The target is heat shock protein Hsp15 from Maricaulaceae.

Target sequence: MSEPAEAQRIDLWLWHARFYKTRSLATAIVAKGRIRVTSNGLTRRISKPATLVRAGDTLTLLRNGSIVCLTILALAERRGTATQAQALYQLPDEAQPDASPAQGSRSDDRVSTR

Starting binder sequence: SPMSVDEVISKILSRIPDKYSDPILDALLKAFEEIPEDELGRRVYFEAAIEKIEDPDARRMFKAIFDAILEEEEEEQ

Modelled complex:
């Protein structure tokens, strides 16, 4: 028997993950219905800041004018550094498996200098 | 001691008429996206947020509430 699945209030998680500057702001954003949660393939717009989320849930939200879809990877006990916050989630379509510089790209479609 | 940014935001949101809550939330979000978190002073953040509010009535209301909150803070010291 695995341990019970850990869960965290969505407003608290959003603040820990540094999507919003303060906890009160995260609470207000959720209360205004600006967040969608996908669990088990079912997407719901939520309005209760106390809604519980777990690793594996997907969130859809608006950030800097763009729709962001992310998957929760972990819960945090506190708001840590920006690097620690980025480890709490994954962007499925924009995940970069290799952090090495794109040095030596060989797409050689011949840049014409003439 | 001075209130945290969070305490100030909470007080603002509790006093703002509902009709202005969306433009004010949008402004607070925009200011956060533009100012690095590790360099954010309280005054800098709220001044940037005020500047993001396009509706002049909402902007004046936000500023009046913010100024009142700071004045109340000073009176407690």
């Amino acid at each position: 028997m695995s341990e019970p699945a850990e869960a965290q209030r969505i407003d608290l998680w959003l603040w820990h993950a540094r999507f919003y500057k303060t906890r009160s702001l995260a609470t207000a954003i959720v209360a205004k219905g600006r967040i969608r949660v996908t669990s088990n393939g079912l997407t719901r717009r939520i309005s209760k800041p106390a809604t519980l989320v777990r690793a594996g849930d997907t969130l859809t939200l608006l950030r800097n004018g763009s729709i962001v879809c992310l998957t929760i990877l972990a819960l945090a006990e506190r708001r840590g550094t920006a690097t620690q916050a980025q480890a709490l989630y994954q962007l499925p379509d924009e995940a970069q498996p290799d952090a090495s510089p794109a040095q030596g790209s060989r797409s050689d479609d011949r840049v014409s200098t003439r | 001691s001075p209130m945290s940014v969070d305490e100030v935001i909470s007080k603002i949101l509790s006093r703002i008429p509902d009709k202005y809550s969306d433009p004010i939330l949008d402004a607070l979000l925009k200011a956060f996206e533009e100012i690095p978190e590790d360099e954010l002073g309280r005054r800098v953040y709220f001044e940037a947020a005020i500047e993001k509010i396009e509706d002049p009535d909402a902007r004046r209301m936000f500023k009046a509430i913010f100024d009142a909150i700071l004045e109340e803070e000073e009176e407690e010291q």

All structures and outcomes here come from computational prediction, not from laboratory measurement.

The first mutant carries the binder edits D22→G and E37→D and is a poorer predicted binder than the starting design, which remains the current lead. In the lead, D22 forms salt bridges with target K32 and R34, and E37 with target R18 and R79. Glycine removes one charge and aspartate shortens the reach of the other. Either could matter, but the mutant cannot be placed reliably on the target, so its contacts are unknown.

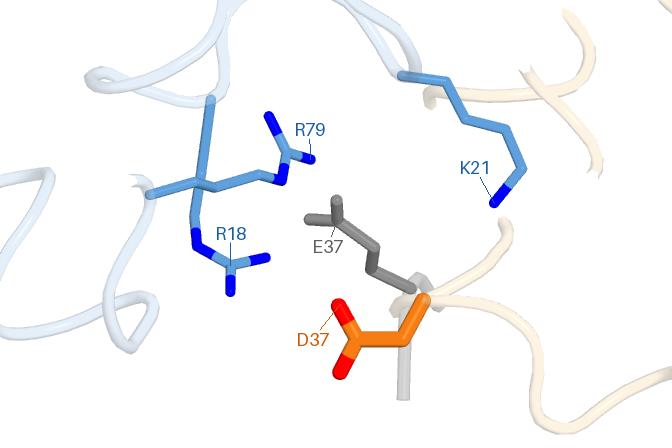
E37→D overlaid on the lead's pose near target R18, K21 and R79, with the old side chain gray, the new one orange and target residues blue. In every panel, a dashed line is a polar contact in that particular model; some don't hold up in repeat predictions, and the text doesn't count them.

Combining D6→K, L25→A and Y45→K gives a far poorer predicted binder with no dependable pose. The lead's D6, in helix 1, hydrogen bonds to target T22 and S24, including the S24 backbone, and lysine cannot replace it as an acceptor. The other edits probably sacrifice packing: binder L25 rests on target A28, I29 and K32, and binder Y45 on target K21.

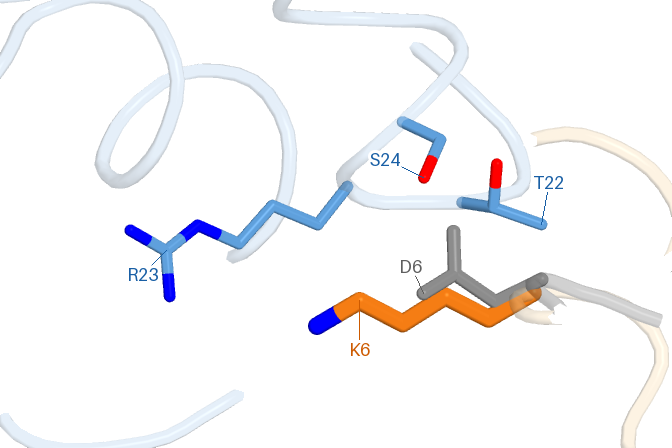
D6→K overlaid on the lead's pose, beside target T22, R23 and S24.

With D6→Y and L25→W, the mutant is again a far poorer predicted binder, and its placement is uncertain. Tyrosine removes the compact carboxylate facing target T22 and S24, while tryptophan may be too bulky for leucine's place against target A28 and I29.

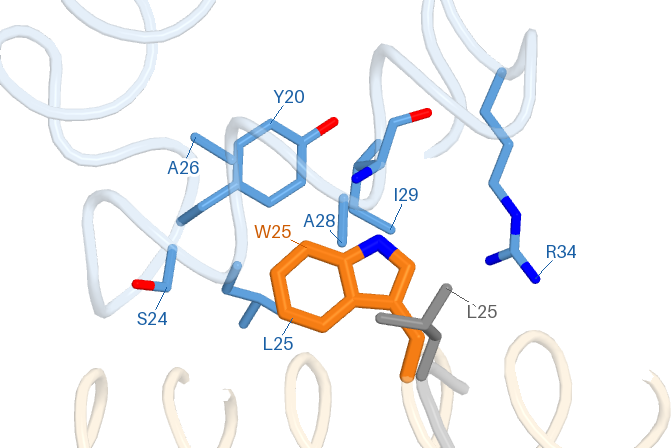
L25→W overlaid on the lead's pose, near target L25, A28 and I29.

The edits D6→R, S10→Y and L13→F make a far poorer predicted binder. In the lead, S10 only grazes target S24, and L13 grazes target S24 and A28. Aromatic rings could extend those contacts, but no trustworthy complex emerges. Crowding is one possible cause, and losing the hydrogen bonds of binder D6 is another.

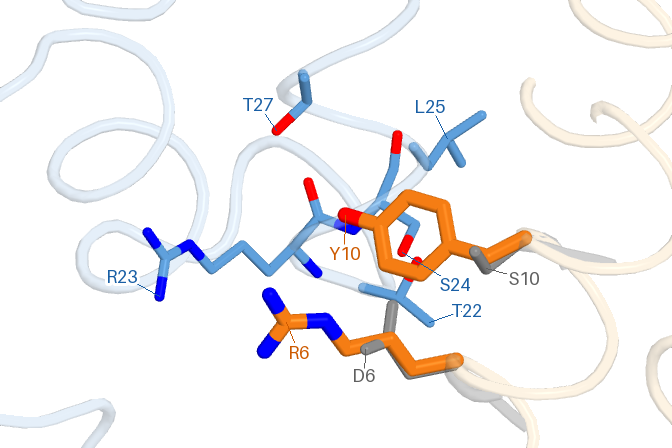
D6→R and S10→Y overlaid on the lead's pose, near target T22, R23 and S24.

In helix 2, S21→Y, L28→V and F32→Y together yield a far poorer predicted binder. The lead's S21 hydrogen bonds to target K32, its L28 lies against target L25, and its F32 meets target Y20 and K21. Each edit alters size or polarity at a contact, and without a reliable pose none can be singled out.

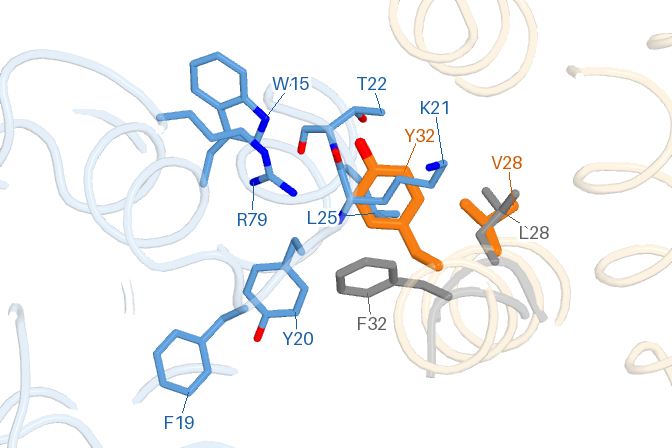
F32→Y and L28→V overlaid on the lead's pose, near target Y20, K21 and L25.

Pairing D6→Y with I9→Q also produces a far poorer predicted binder, with unresolved contacts. Both original side chains sit against target T22, so the pair may disrupt hydrogen bonding and nonpolar packing at the same spot.

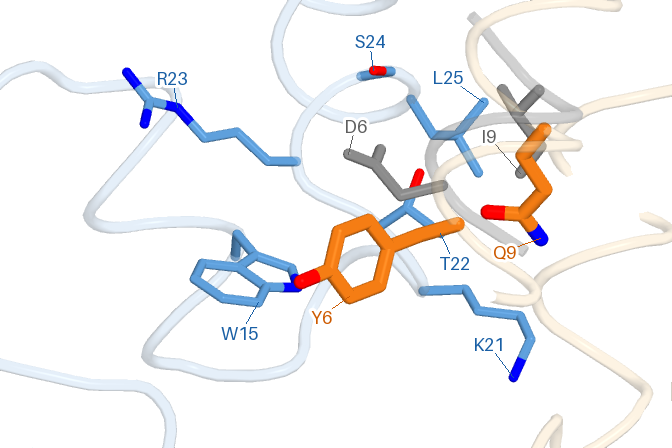
D6→Y and I9→Q overlaid on the lead's pose, around target T22 and S24.

The mutant with D6→F, I9→T and L40→I is a far poorer predicted binder and finds no convincing position. Phenylalanine cannot make aspartate's hydrogen bonds, and threonine offers target T22 less nonpolar surface, while the lead's L40 only brushes target K21. Every mutant replacing D6 has fared badly, which suggests that it is an anchor, although it has never been changed alone.

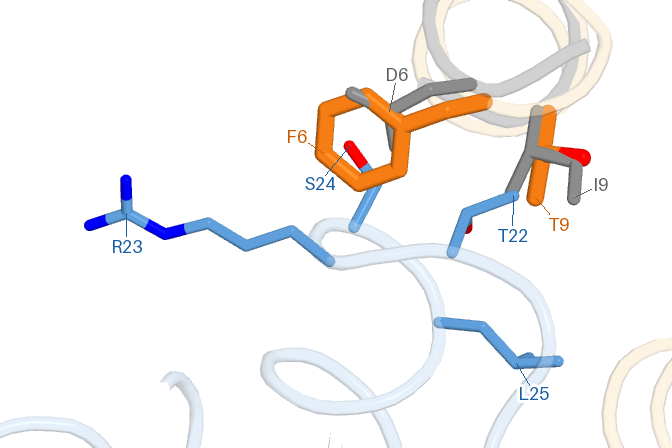
D6→F and I9→T overlaid on the lead's pose, facing target T22 through L25.

Together, S10→H, F32→Y and E37→D give a poorer predicted binder. Histidine adds bulk near target S24, tyrosine adds a hydroxyl near target Y20 and K21, and aspartate has less reach toward target R18 and R79. The pose is too uncertain to show which change matters.

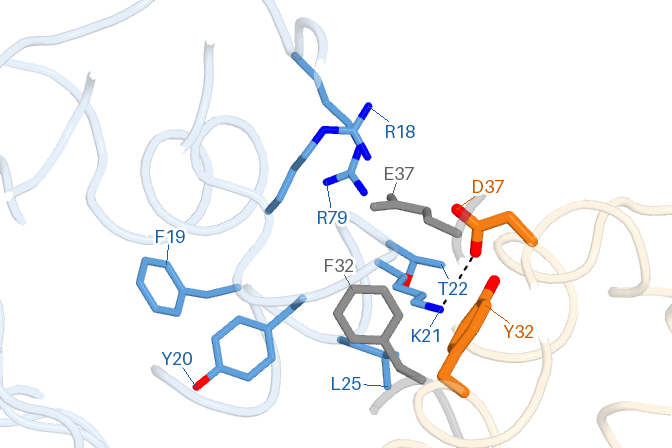
F32→Y and E37→D with target R18, Y20, K21 and R79.

With I9→V, E37→D and E76→A, the mutant is a far better predicted binder and replaces the starting design as the current lead. Binder position 9 shifts its packing from target T22 to target L25, a plausible nonpolar partner for valine. Position 37 gives up its salt bridges to target R18 and R79 and merely skims target K21. Position 76 makes no lasting contact before or after, and binder L25 loses target A28. These contacts do not explain so large a gain, and E37→D also appears in two poorer mutants.

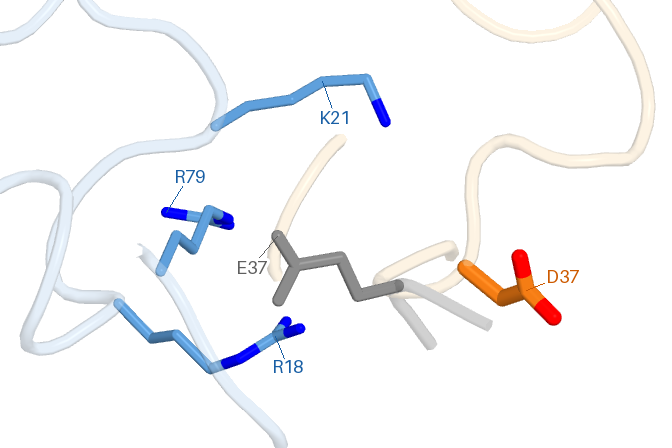
E37→D beside target R18, K21 and R79.

Adding L29→V and M61→R makes a better predicted binder, and both edits are carried forward. Binder position 29 keeps target Y20 but trades target L25 for I29, while position 61 has no steady contact in either form. Nearby, binder L25 regains target A28, binder F32 moves from target Y20 to L25, and binder I35 gains a backbone hydrogen bond to target K21, which binder V5 no longer touches. The smaller valine may let helix 2 settle differently, though its effect is not isolated.

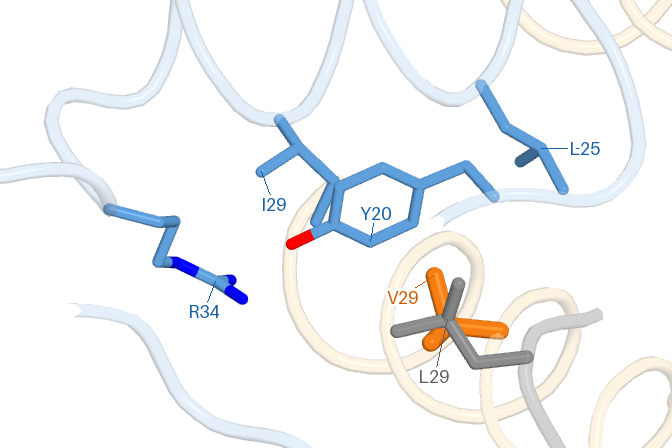
L29→V among target Y20, L25, I29 and R34.

The pair F32→A and E33→D gives a better predicted binder, which becomes the current lead. Alanine loses the ring's packing against target T22 and L25, but stays against target K21 and adds a backbone hydrogen bond to it. Position 33 exchanges packing and a hydrogen bond at target N64 for a salt bridge with target R63. The new polar contacts may outweigh the lost ones.

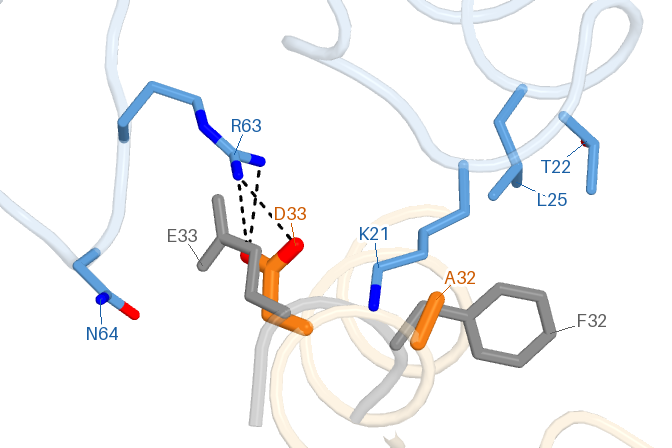
F32→A and E33→D with target K21, T22, L25, R63 and N64.

Introducing S10→D and A32→F leaves a comparable predicted binder, so neither edit is kept. Position 10 still only grazes target S24. Phenylalanine recovers its packing against target T22 and L25 while retaining the backbone hydrogen bond to target K21. That bond therefore does not require alanine, and extra contact need not improve a design.

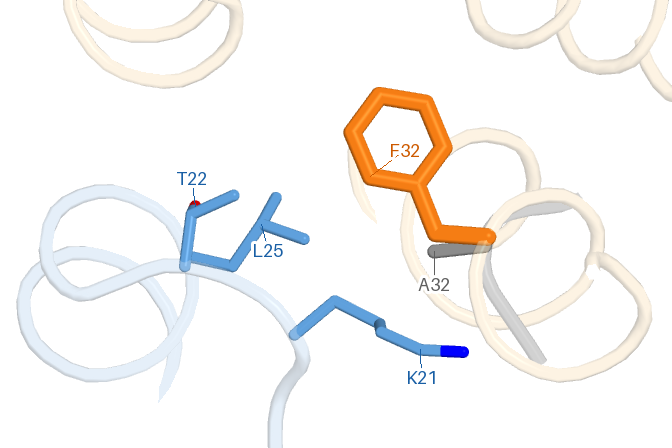
A32→F beside target K21, T22 and L25.

With D6→A and V9→R, the result is a far poorer predicted binder that cannot be confidently positioned. Alanine removes the carboxylate that, in the current lead, hydrogen bonds to target T22, S24 and the R23 backbone. Arginine puts a long, charged side chain where valine fits against target S24 and L25, in an already basic region.

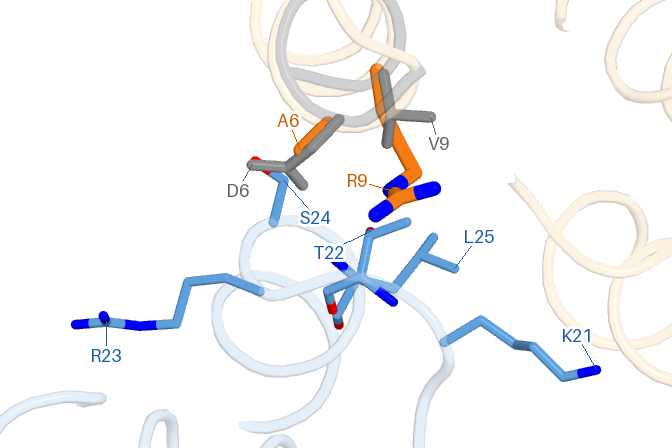
D6→A and V9→R overlaid on the lead's pose, facing target K21 through L25.

The edits A32→D and P36→D produce a poorer predicted binder. Binder D32 adds packing against target Y20 and L25 and a hydrogen bond to the target K21 backbone, while position 36 remains at the fringe of K21. Despite some gains elsewhere, binder D6 loses its hydrogen bond to target T22, and binder L25 loses target A28. Holding a charge against nonpolar side chains may cost more than the new contacts return.

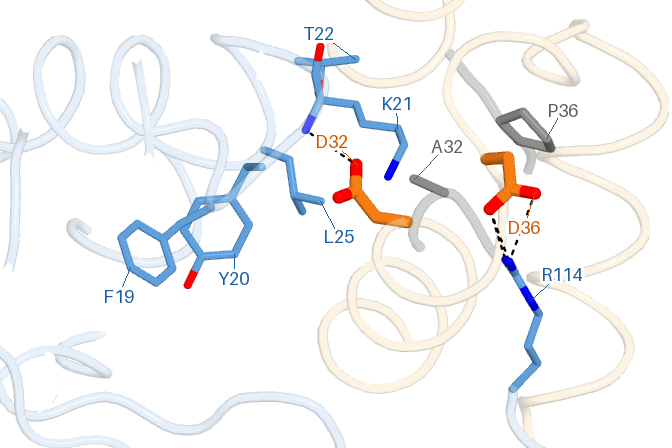
A32→D and P36→D near target Y20, K21, T22 and L25.

Combining A32→D with Y45→F likewise makes a poorer predicted binder. D32 repeats those contacts, and position 45 loses its faint touch on target L25. Other contacts form, but binder D6 again loses its hydrogen bond to target T22, and binder V9 leaves target L25. The shared aspartate is the likely cause, though it is not tested alone.

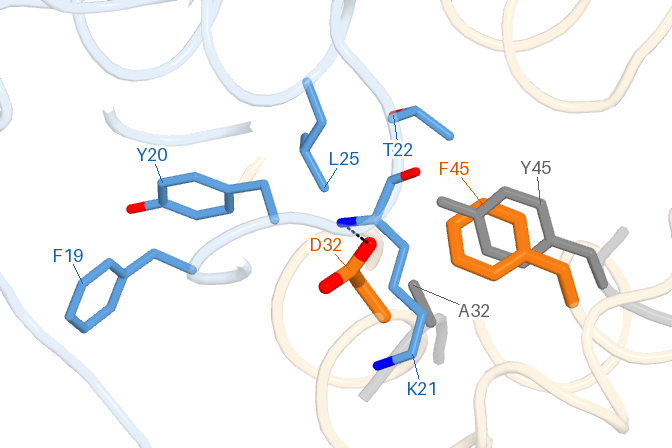
A32→D and Y45→F near target F19, Y20, K21 and L25.

The mutant bearing V9→W and S10→Y is a far poorer predicted binder. The lead's V9 nestles against target S24 and L25, with S10 just reaching target S24. Two large rings plausibly crowd this stretch, but there is no reliable pose to confirm it.

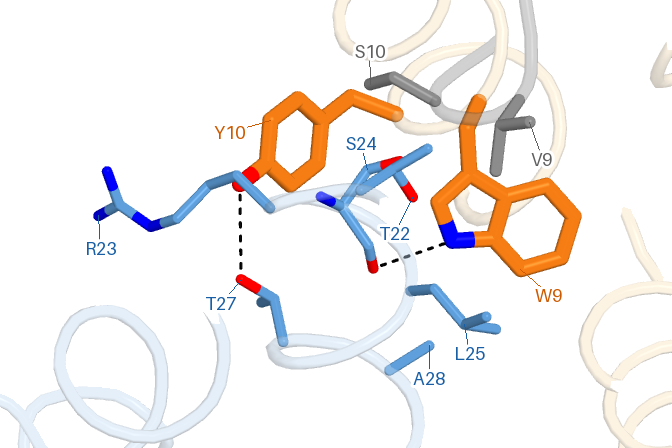
V9→W and S10→Y near target S24, L25, T27 and A28.

The best design overall carries I9→V, L29→V, F32→A, E33→D, E37→D, M61→R and E76→A. It is a far better predicted binder than the start, with a confidently modelled interface. In this complex, its D37 does form salt bridges with target R18, K21 and R79.

Final binder sequence: SPMSVDEVVSKILSRIPDKYSDPILDALVKAADEIPDDELGRRVYFEAAIEKIEDPDARRRFKAIFDAILEEEEEAQ

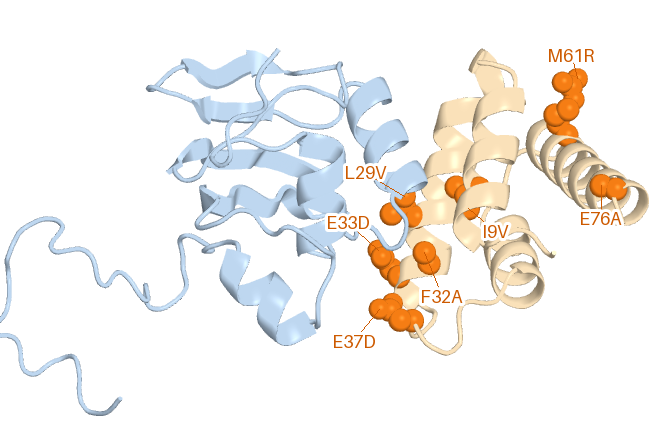
The final complex, with the target pale blue, the binder pale orange and side chains that differ from the start as orange spheres.

The predictions favor a binder that surrounds modest nonpolar side chains with acidic ones. Binder D6 supplies hydrogen bonds to target T22 through S24. Binder D22 and D26 pair with target R34, binder D22 and S21 engage target K32, binder D33 meets target R63, and binder D37 faces target R18, K21 and R79. Between them, binder V9, L25 and V29 cover the patch formed by target Y20, L25, A28 and I29. Target K21 is held by backbone hydrogen bonds with binder A32 and I35 and by packing from binder L40.

Binder position 32 appears to accept alanine or phenylalanine, but aspartate there is disfavored. The predictions also argue against replacing D6, putting bulky or polar residues at position 9, adding rings at position 10, or greatly resizing position 25. Because every mutant combines edits, each of these preferences remains an inference.